# Antibody mutations against a staphylococcal LSM domain protein

The target was an LSM domain protein from Staphylococcus, and the binder was an antibody Fv.

Target sequence: MRIEDAYRKDVIITLLNNEEYEGFVTDYENEFESETGNLVVDIQTDFAVYSFDETEIKSIRLLK

Starting Fv: VH: QVQLVQSGAEVKKPGSSVKVSCKASGGFFSGDVVSWVRQAPGQGLEYLGYILLRSGATNYNEKFKGRVTITADKSTSTAYMELSSLRSEDTAVYYCARYTPAVSSDGKGAAVWGQGTMVTVSS VL: DVVMTQSPLSLPVTLGQPASISCRSSQSVANGSGTNYLNWFQQRPGQSPRRLIYKASNRASGVPDRFSGSGSGTDFTLKISRVEAEDVGVYYCMQTKQIPYTFGQGTKLEIK

The site lay mostly on strands and a loop spanning T45 to A48. It mixed aromatic residues (Y21, F24, F47, Y50) with acidic ones (D10, E19, E20, E22, D46, E56). Antibody residues carry a VH or VL prefix and are numbered sequentially along each chain; unprefixed residues belong to the target. All structures and binding outcomes here were predicted by computer, not measured.

## Trial 1

VL N31->S replaced an asparagine that hydrogen-bonded to D10 and rested against F24. Predicted binding was weaker than for the starting Fv, which remained the working design. Serine kept the F24 contact without the bond, and may have been too small to cover this patch well.

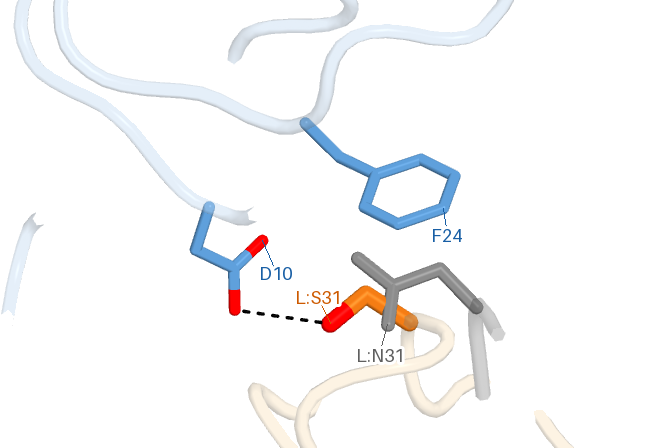
VL N31->S beside D10 and F24, with the old side chain gray, the new one orange and target residues blue. Dashes in these pictures mark polar contacts in a single prediction; some don't hold up in repeat predictions, and the text doesn't count them.

## Trial 2

VH A102->P changed a CDR-H3 residue that only grazed E20. The mutation was predicted to boost binding and entered the working design. Proline made no lasting target contact, so its ring may have helped by restricting the loop's shape.

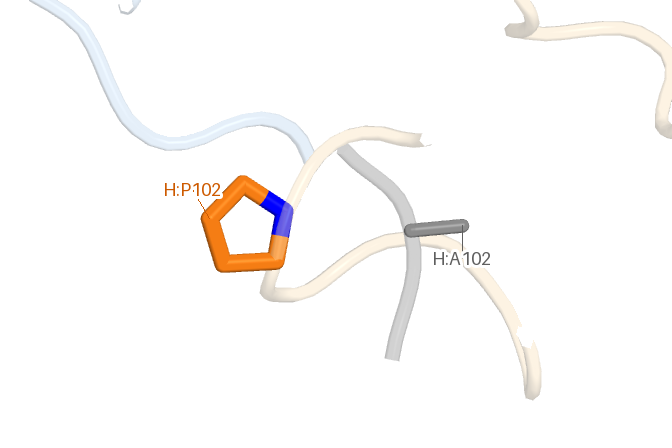
VH A102->P, with the old binder laid onto the new pose and no target residue close enough to draw.

## Trial 3

VH V103->I enlarged a side chain that now just brushed E20. It was predicted to be neutral and was not kept. Isoleucine settled against E20 and VH R54 gained a salt bridge to E19, while VL N31 lost its D10 bond.

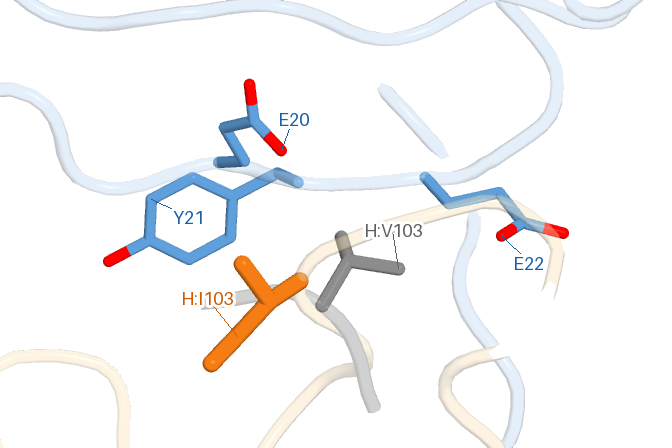
VH V103->I near E20, Y21 and E22.

## Trial 4

VH Y50->V + VH Y99->G + VH P101->N removed three rings. The first had touched A48 and bonded to the V49 backbone, the second lay against D46 and F47, and the third met Y21. The variant was predicted to bind far worse and was dropped. It could not be placed reliably on the target. Losing two tyrosines plausibly stripped support from the target loop, though no mutation was isolated.

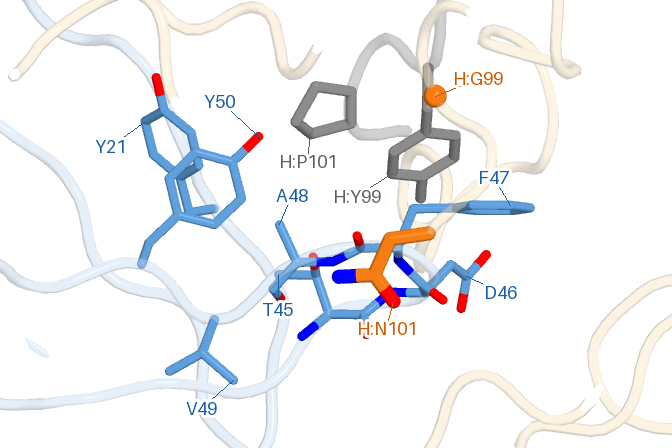
VH P101->N and VH Y99->G laid onto the earlier design's pose, with Y21 and T45 through Y50.

## Trial 5

VH D32->E + VL K97->R preserved both charges. The aspartate had lightly touched Y50, and the lysine's backbone had bonded to Q44. The pair underperformed severely in silico and was discarded. No dependable pose emerged, and the earlier contacts did not explain so large a loss.

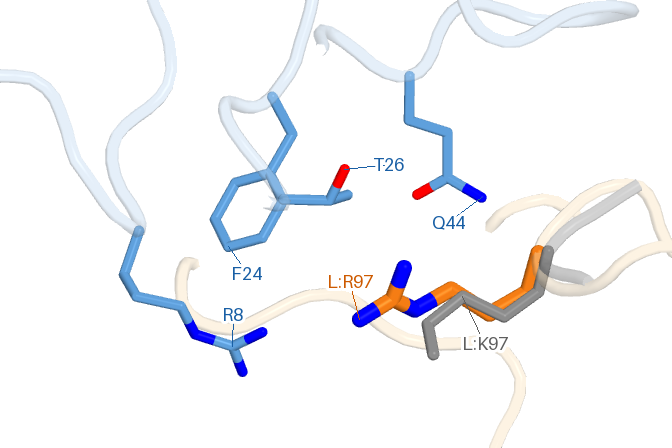
VL K97->R laid onto the earlier design's pose, near R8, F24, T26 and Q44.

## Trial 6

VH S30->H + VL Y37->Q replaced a serine bonded to E19 and a tyrosine that bonded to the Q44 backbone and covered Q44 through D46. Predicted binding was about the same, so the working design stood. Both new residues only skimmed those partners and VL N31 lost its D10 bond, suggesting that these contacts were dispensable.

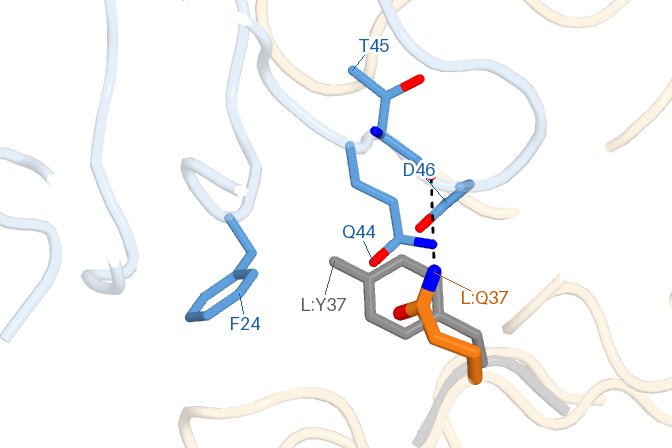
VL Y37->Q beside F24, Q44, T45 and D46.

## Trial 7

VH G31->I + VH V33->I added bulk to CDR-H1, where the glycine backbone bonded to Y50 and the valine touched A48 and Y50. The combination was predicted to be deleterious and was set aside. Those contacts survived, while VH I31 reached E19 and Y21, VH I33 reached F47, and VH R54 met L15. The added contacts did not explain the decline; crowding or loop strain might.

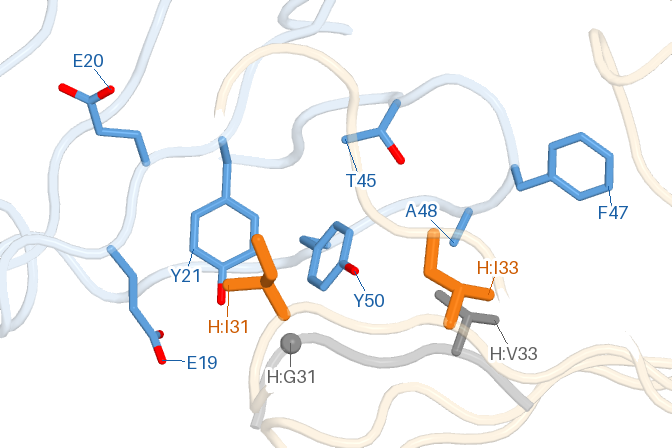
VH V33->I and VH G31->I among E19, Y21, F47, A48 and Y50.

## Trial 8

VL K55->H + VL T96->H exchanged a lysine salt-bridged to E22 and a threonine that bonded to the D46 backbone and touched F47. The pair was predicted to diminish binding and was not retained. VL H55 bonded to D46, while VL H96 leaned on D46 and made a backbone bond to Q44. VH V103 gained a backbone bond with E20. The new arrangement apparently did not repay the interactions it displaced.

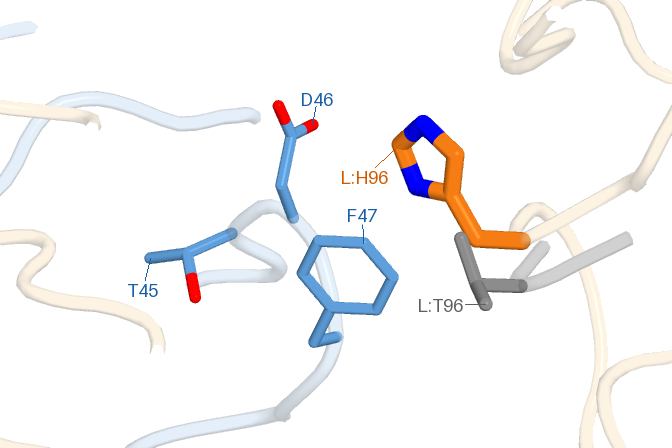
VL T96->H next to T45, D46 and F47.

## Trial 9

VH L52->V + VL Y37->F shortened a leucine touching Y50 and removed the hydroxyl from the tyrosine bonded to the Q44 backbone. The variant performed about equally in silico and was not adopted. Both residues kept their packing partners. The Q44 bond disappeared, as did those from VL N31 to D10 and VL Y101 to A48, seemingly at little cost.

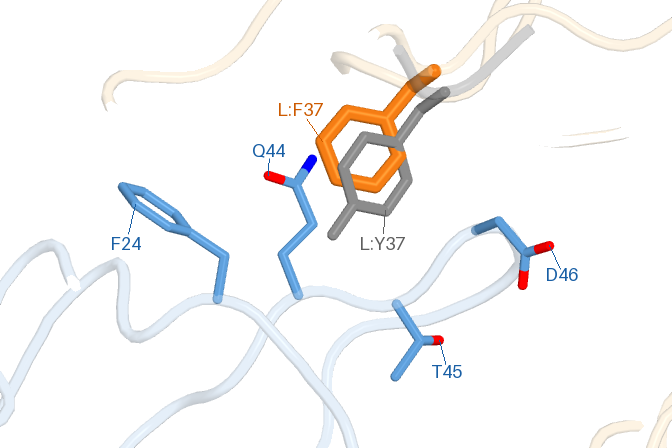
VL Y37->F beside F24, Q44, T45 and D46.

## Trial 10

VH S104->T added a methyl group to a residue in marginal contact with E20. Predicted binding hardly moved, and serine stayed. Threonine found no stable partner, consistent with a peripheral position.

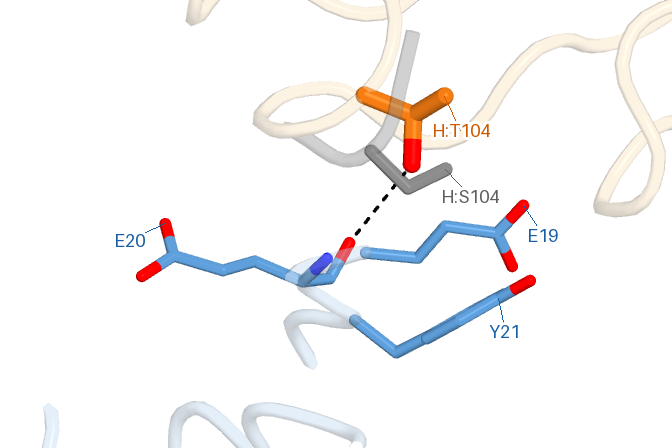
VH S104->T near E19, E20 and Y21.

## Trial 11

VL N31->D + VL Y101->N altered the asparagine contacting D10 and F24, and a tyrosine that lay against F47 and bonded to the F47 and A48 backbone. This variant was predicted to bind worse and was rejected. Aspartate still touched F24 but put negative charge beside D10, VL N101 scarcely reached F47, and VL K97 lost its Q44 bond. Repulsion, lost aromatic packing or both could have been responsible.

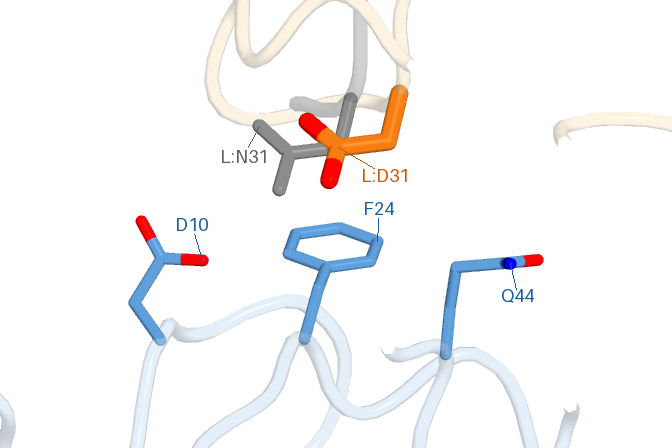
VL N31->D with D10, F24 and Q44.

## Trial 12

VL N31->Y put an aromatic ring in place of the same asparagine beside D10 and F24. The mutation was predicted to be neutral, leaving the working design unchanged. Tyrosine spread across F24, T26 and Q44, while the D10 bond and the VL K97 bond to Q44 vanished. Broader packing may have supplied compensation that serine could not.

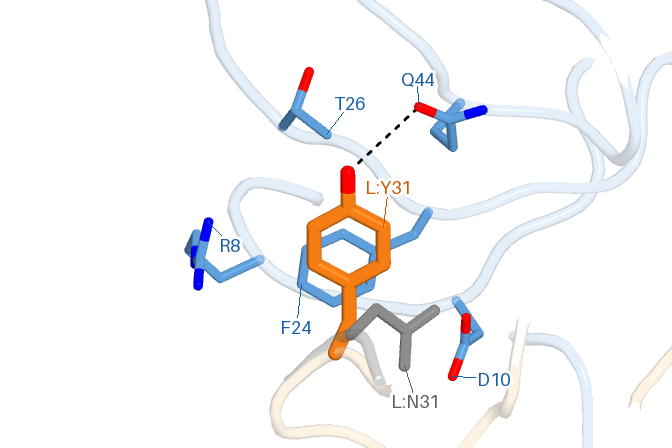
VL N31->Y among R8, D10, F24, T26 and Q44.

## Trial 13

VH V33->A + VH P101->G + VL G32->S changed a valine touching A48 and Y50, a proline against Y21, and a glycine grazing F24. The trio outperformed the working design in silico and replaced it. VH A33 met F47, while the other two made only faint contacts. VH P102 now lay against E19 and Y21, and VH V103 paired backbones with E20, although VL lost contacts with D10, F47 and A48. Smaller side chains may have let CDR-H3 settle closer, but no single mutation could be credited.

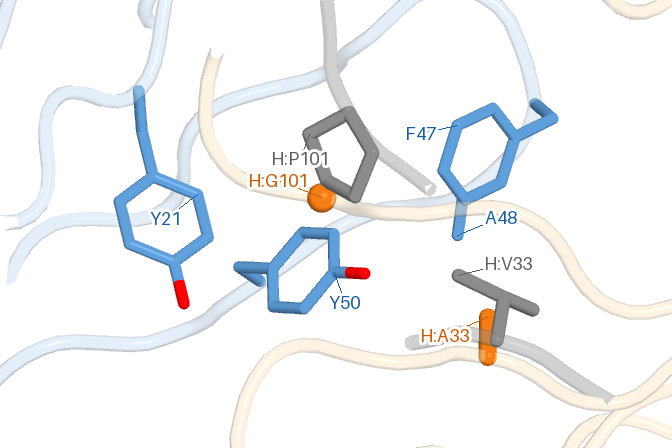
VH V33->A and VH P101->G with Y21, F47, A48 and Y50.

## Trial 14

VH S55->D + VL T96->N replaced a serine without a steady partner and a threonine that touched F47 and bonded to Q44 and D46. Predicted binding was stronger, and both were carried forward. Asparagine kept those bonds and added one to the F47 backbone, whereas aspartate only brushed S51. Elsewhere, VH R54 and VH G101 engaged Y50, and VL R51 bonded to the D46 backbone. Richer hydrogen bonding to the target loop was a plausible cause, though neither mutation was tested alone.

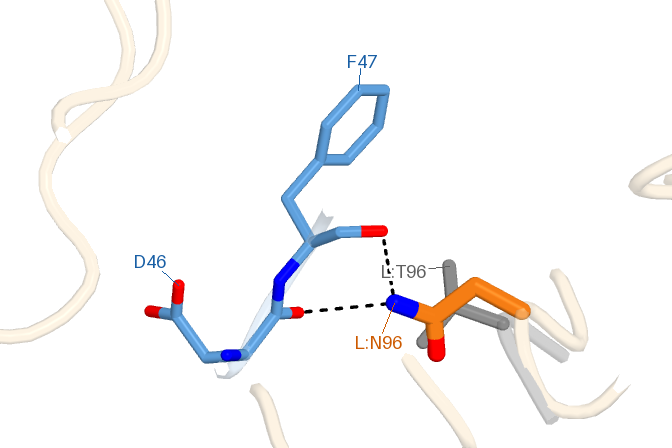
VL T96->N beside D46 and F47.

## Trial 15

VH Y99->V + VL Y37->W + VL N96->A replaced tyrosines touching F47 and Q44, respectively, and the asparagine bonded to Q44, D46 and F47. The set was predicted to diminish binding sharply and was dropped. Valine still met F47 and tryptophan covered F24 and Q44 through D46, but alanine kept only its backbone bond to Q44. VH S35, VH G101 and VL R51 also lost contacts. A looser hold on the target loop probably outweighed the extra packing.

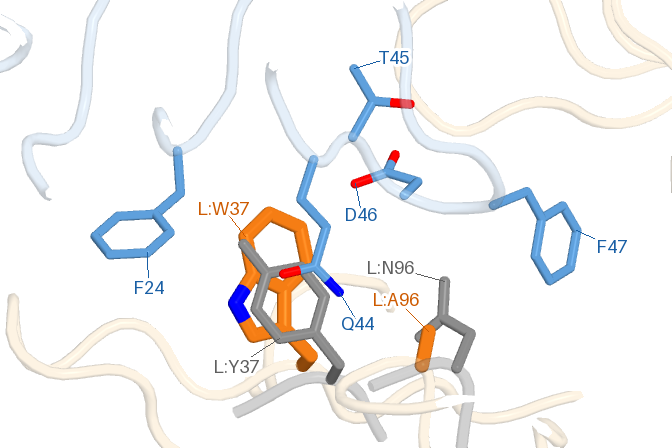
VL Y37->W and VL N96->A with F24 and Q44 through F47.

## Final design

The best design came from trial 14 and was predicted to bind far better than the start, with a confidently modelled interface. It carried VH V33->A + VH S55->D + VH P101->G + VH A102->P + VL G32->S + VL T96->N.

Final Fv: VH: QVQLVQSGAEVKKPGSSVKVSCKASGGFFSGDAVSWVRQAPGQGLEYLGYILLRDGATNYNEKFKGRVTITADKSTSTAYMELSSLRSEDTAVYYCARYTGPVSSDGKGAAVWGQGTMVTVSS VL: DVVMTQSPLSLPVTLGQPASISCRSSQSVANSSGTNYLNWFQQRPGQSPRRLIYKASNRASGVPDRFSGSGSGTDFTLKISRVEAEDVGVYYCMQNKQIPYTFGQGTKLEIK

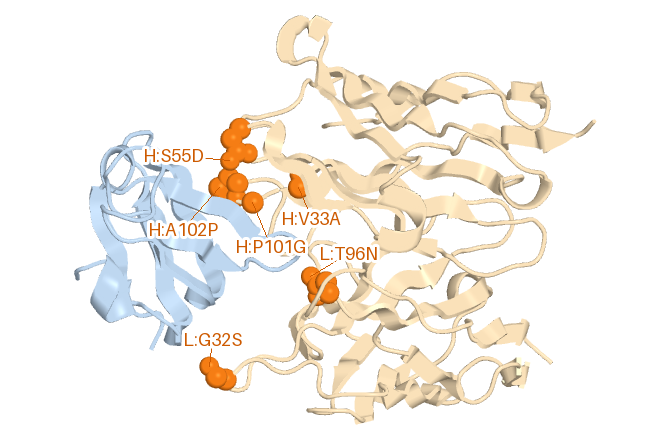
The final complex, with the target pale blue, the binder pale orange and side chains differing from the start as orange spheres.

## What the predictions favored

The predictions favored surrounding F47 with aromatic rings at VH Y50, VH Y99 and VL Y101, while a compact polar residue, VL N96, bonded to the D46 and F47 backbone. They also favored small residues at VH 33 and VH 101 alongside VH P102, with CDR-H3 lying along E19 through Y21. Basic residues complemented the acidic surface in the final model: VL R51 paired with D46, VH R54 with E56, and VH K108 with E22.

VL 37 tolerated glutamine or phenylalanine, and VL 31 accepted tyrosine but fared worse with serine. Other changes to avoid, all inferred from combined mutations, were shrinking the tyrosines around F47, adding bulk at VH 31 and VH 33, placing an acid beside D10, and removing the side-chain hydrogen bonds of VL 96.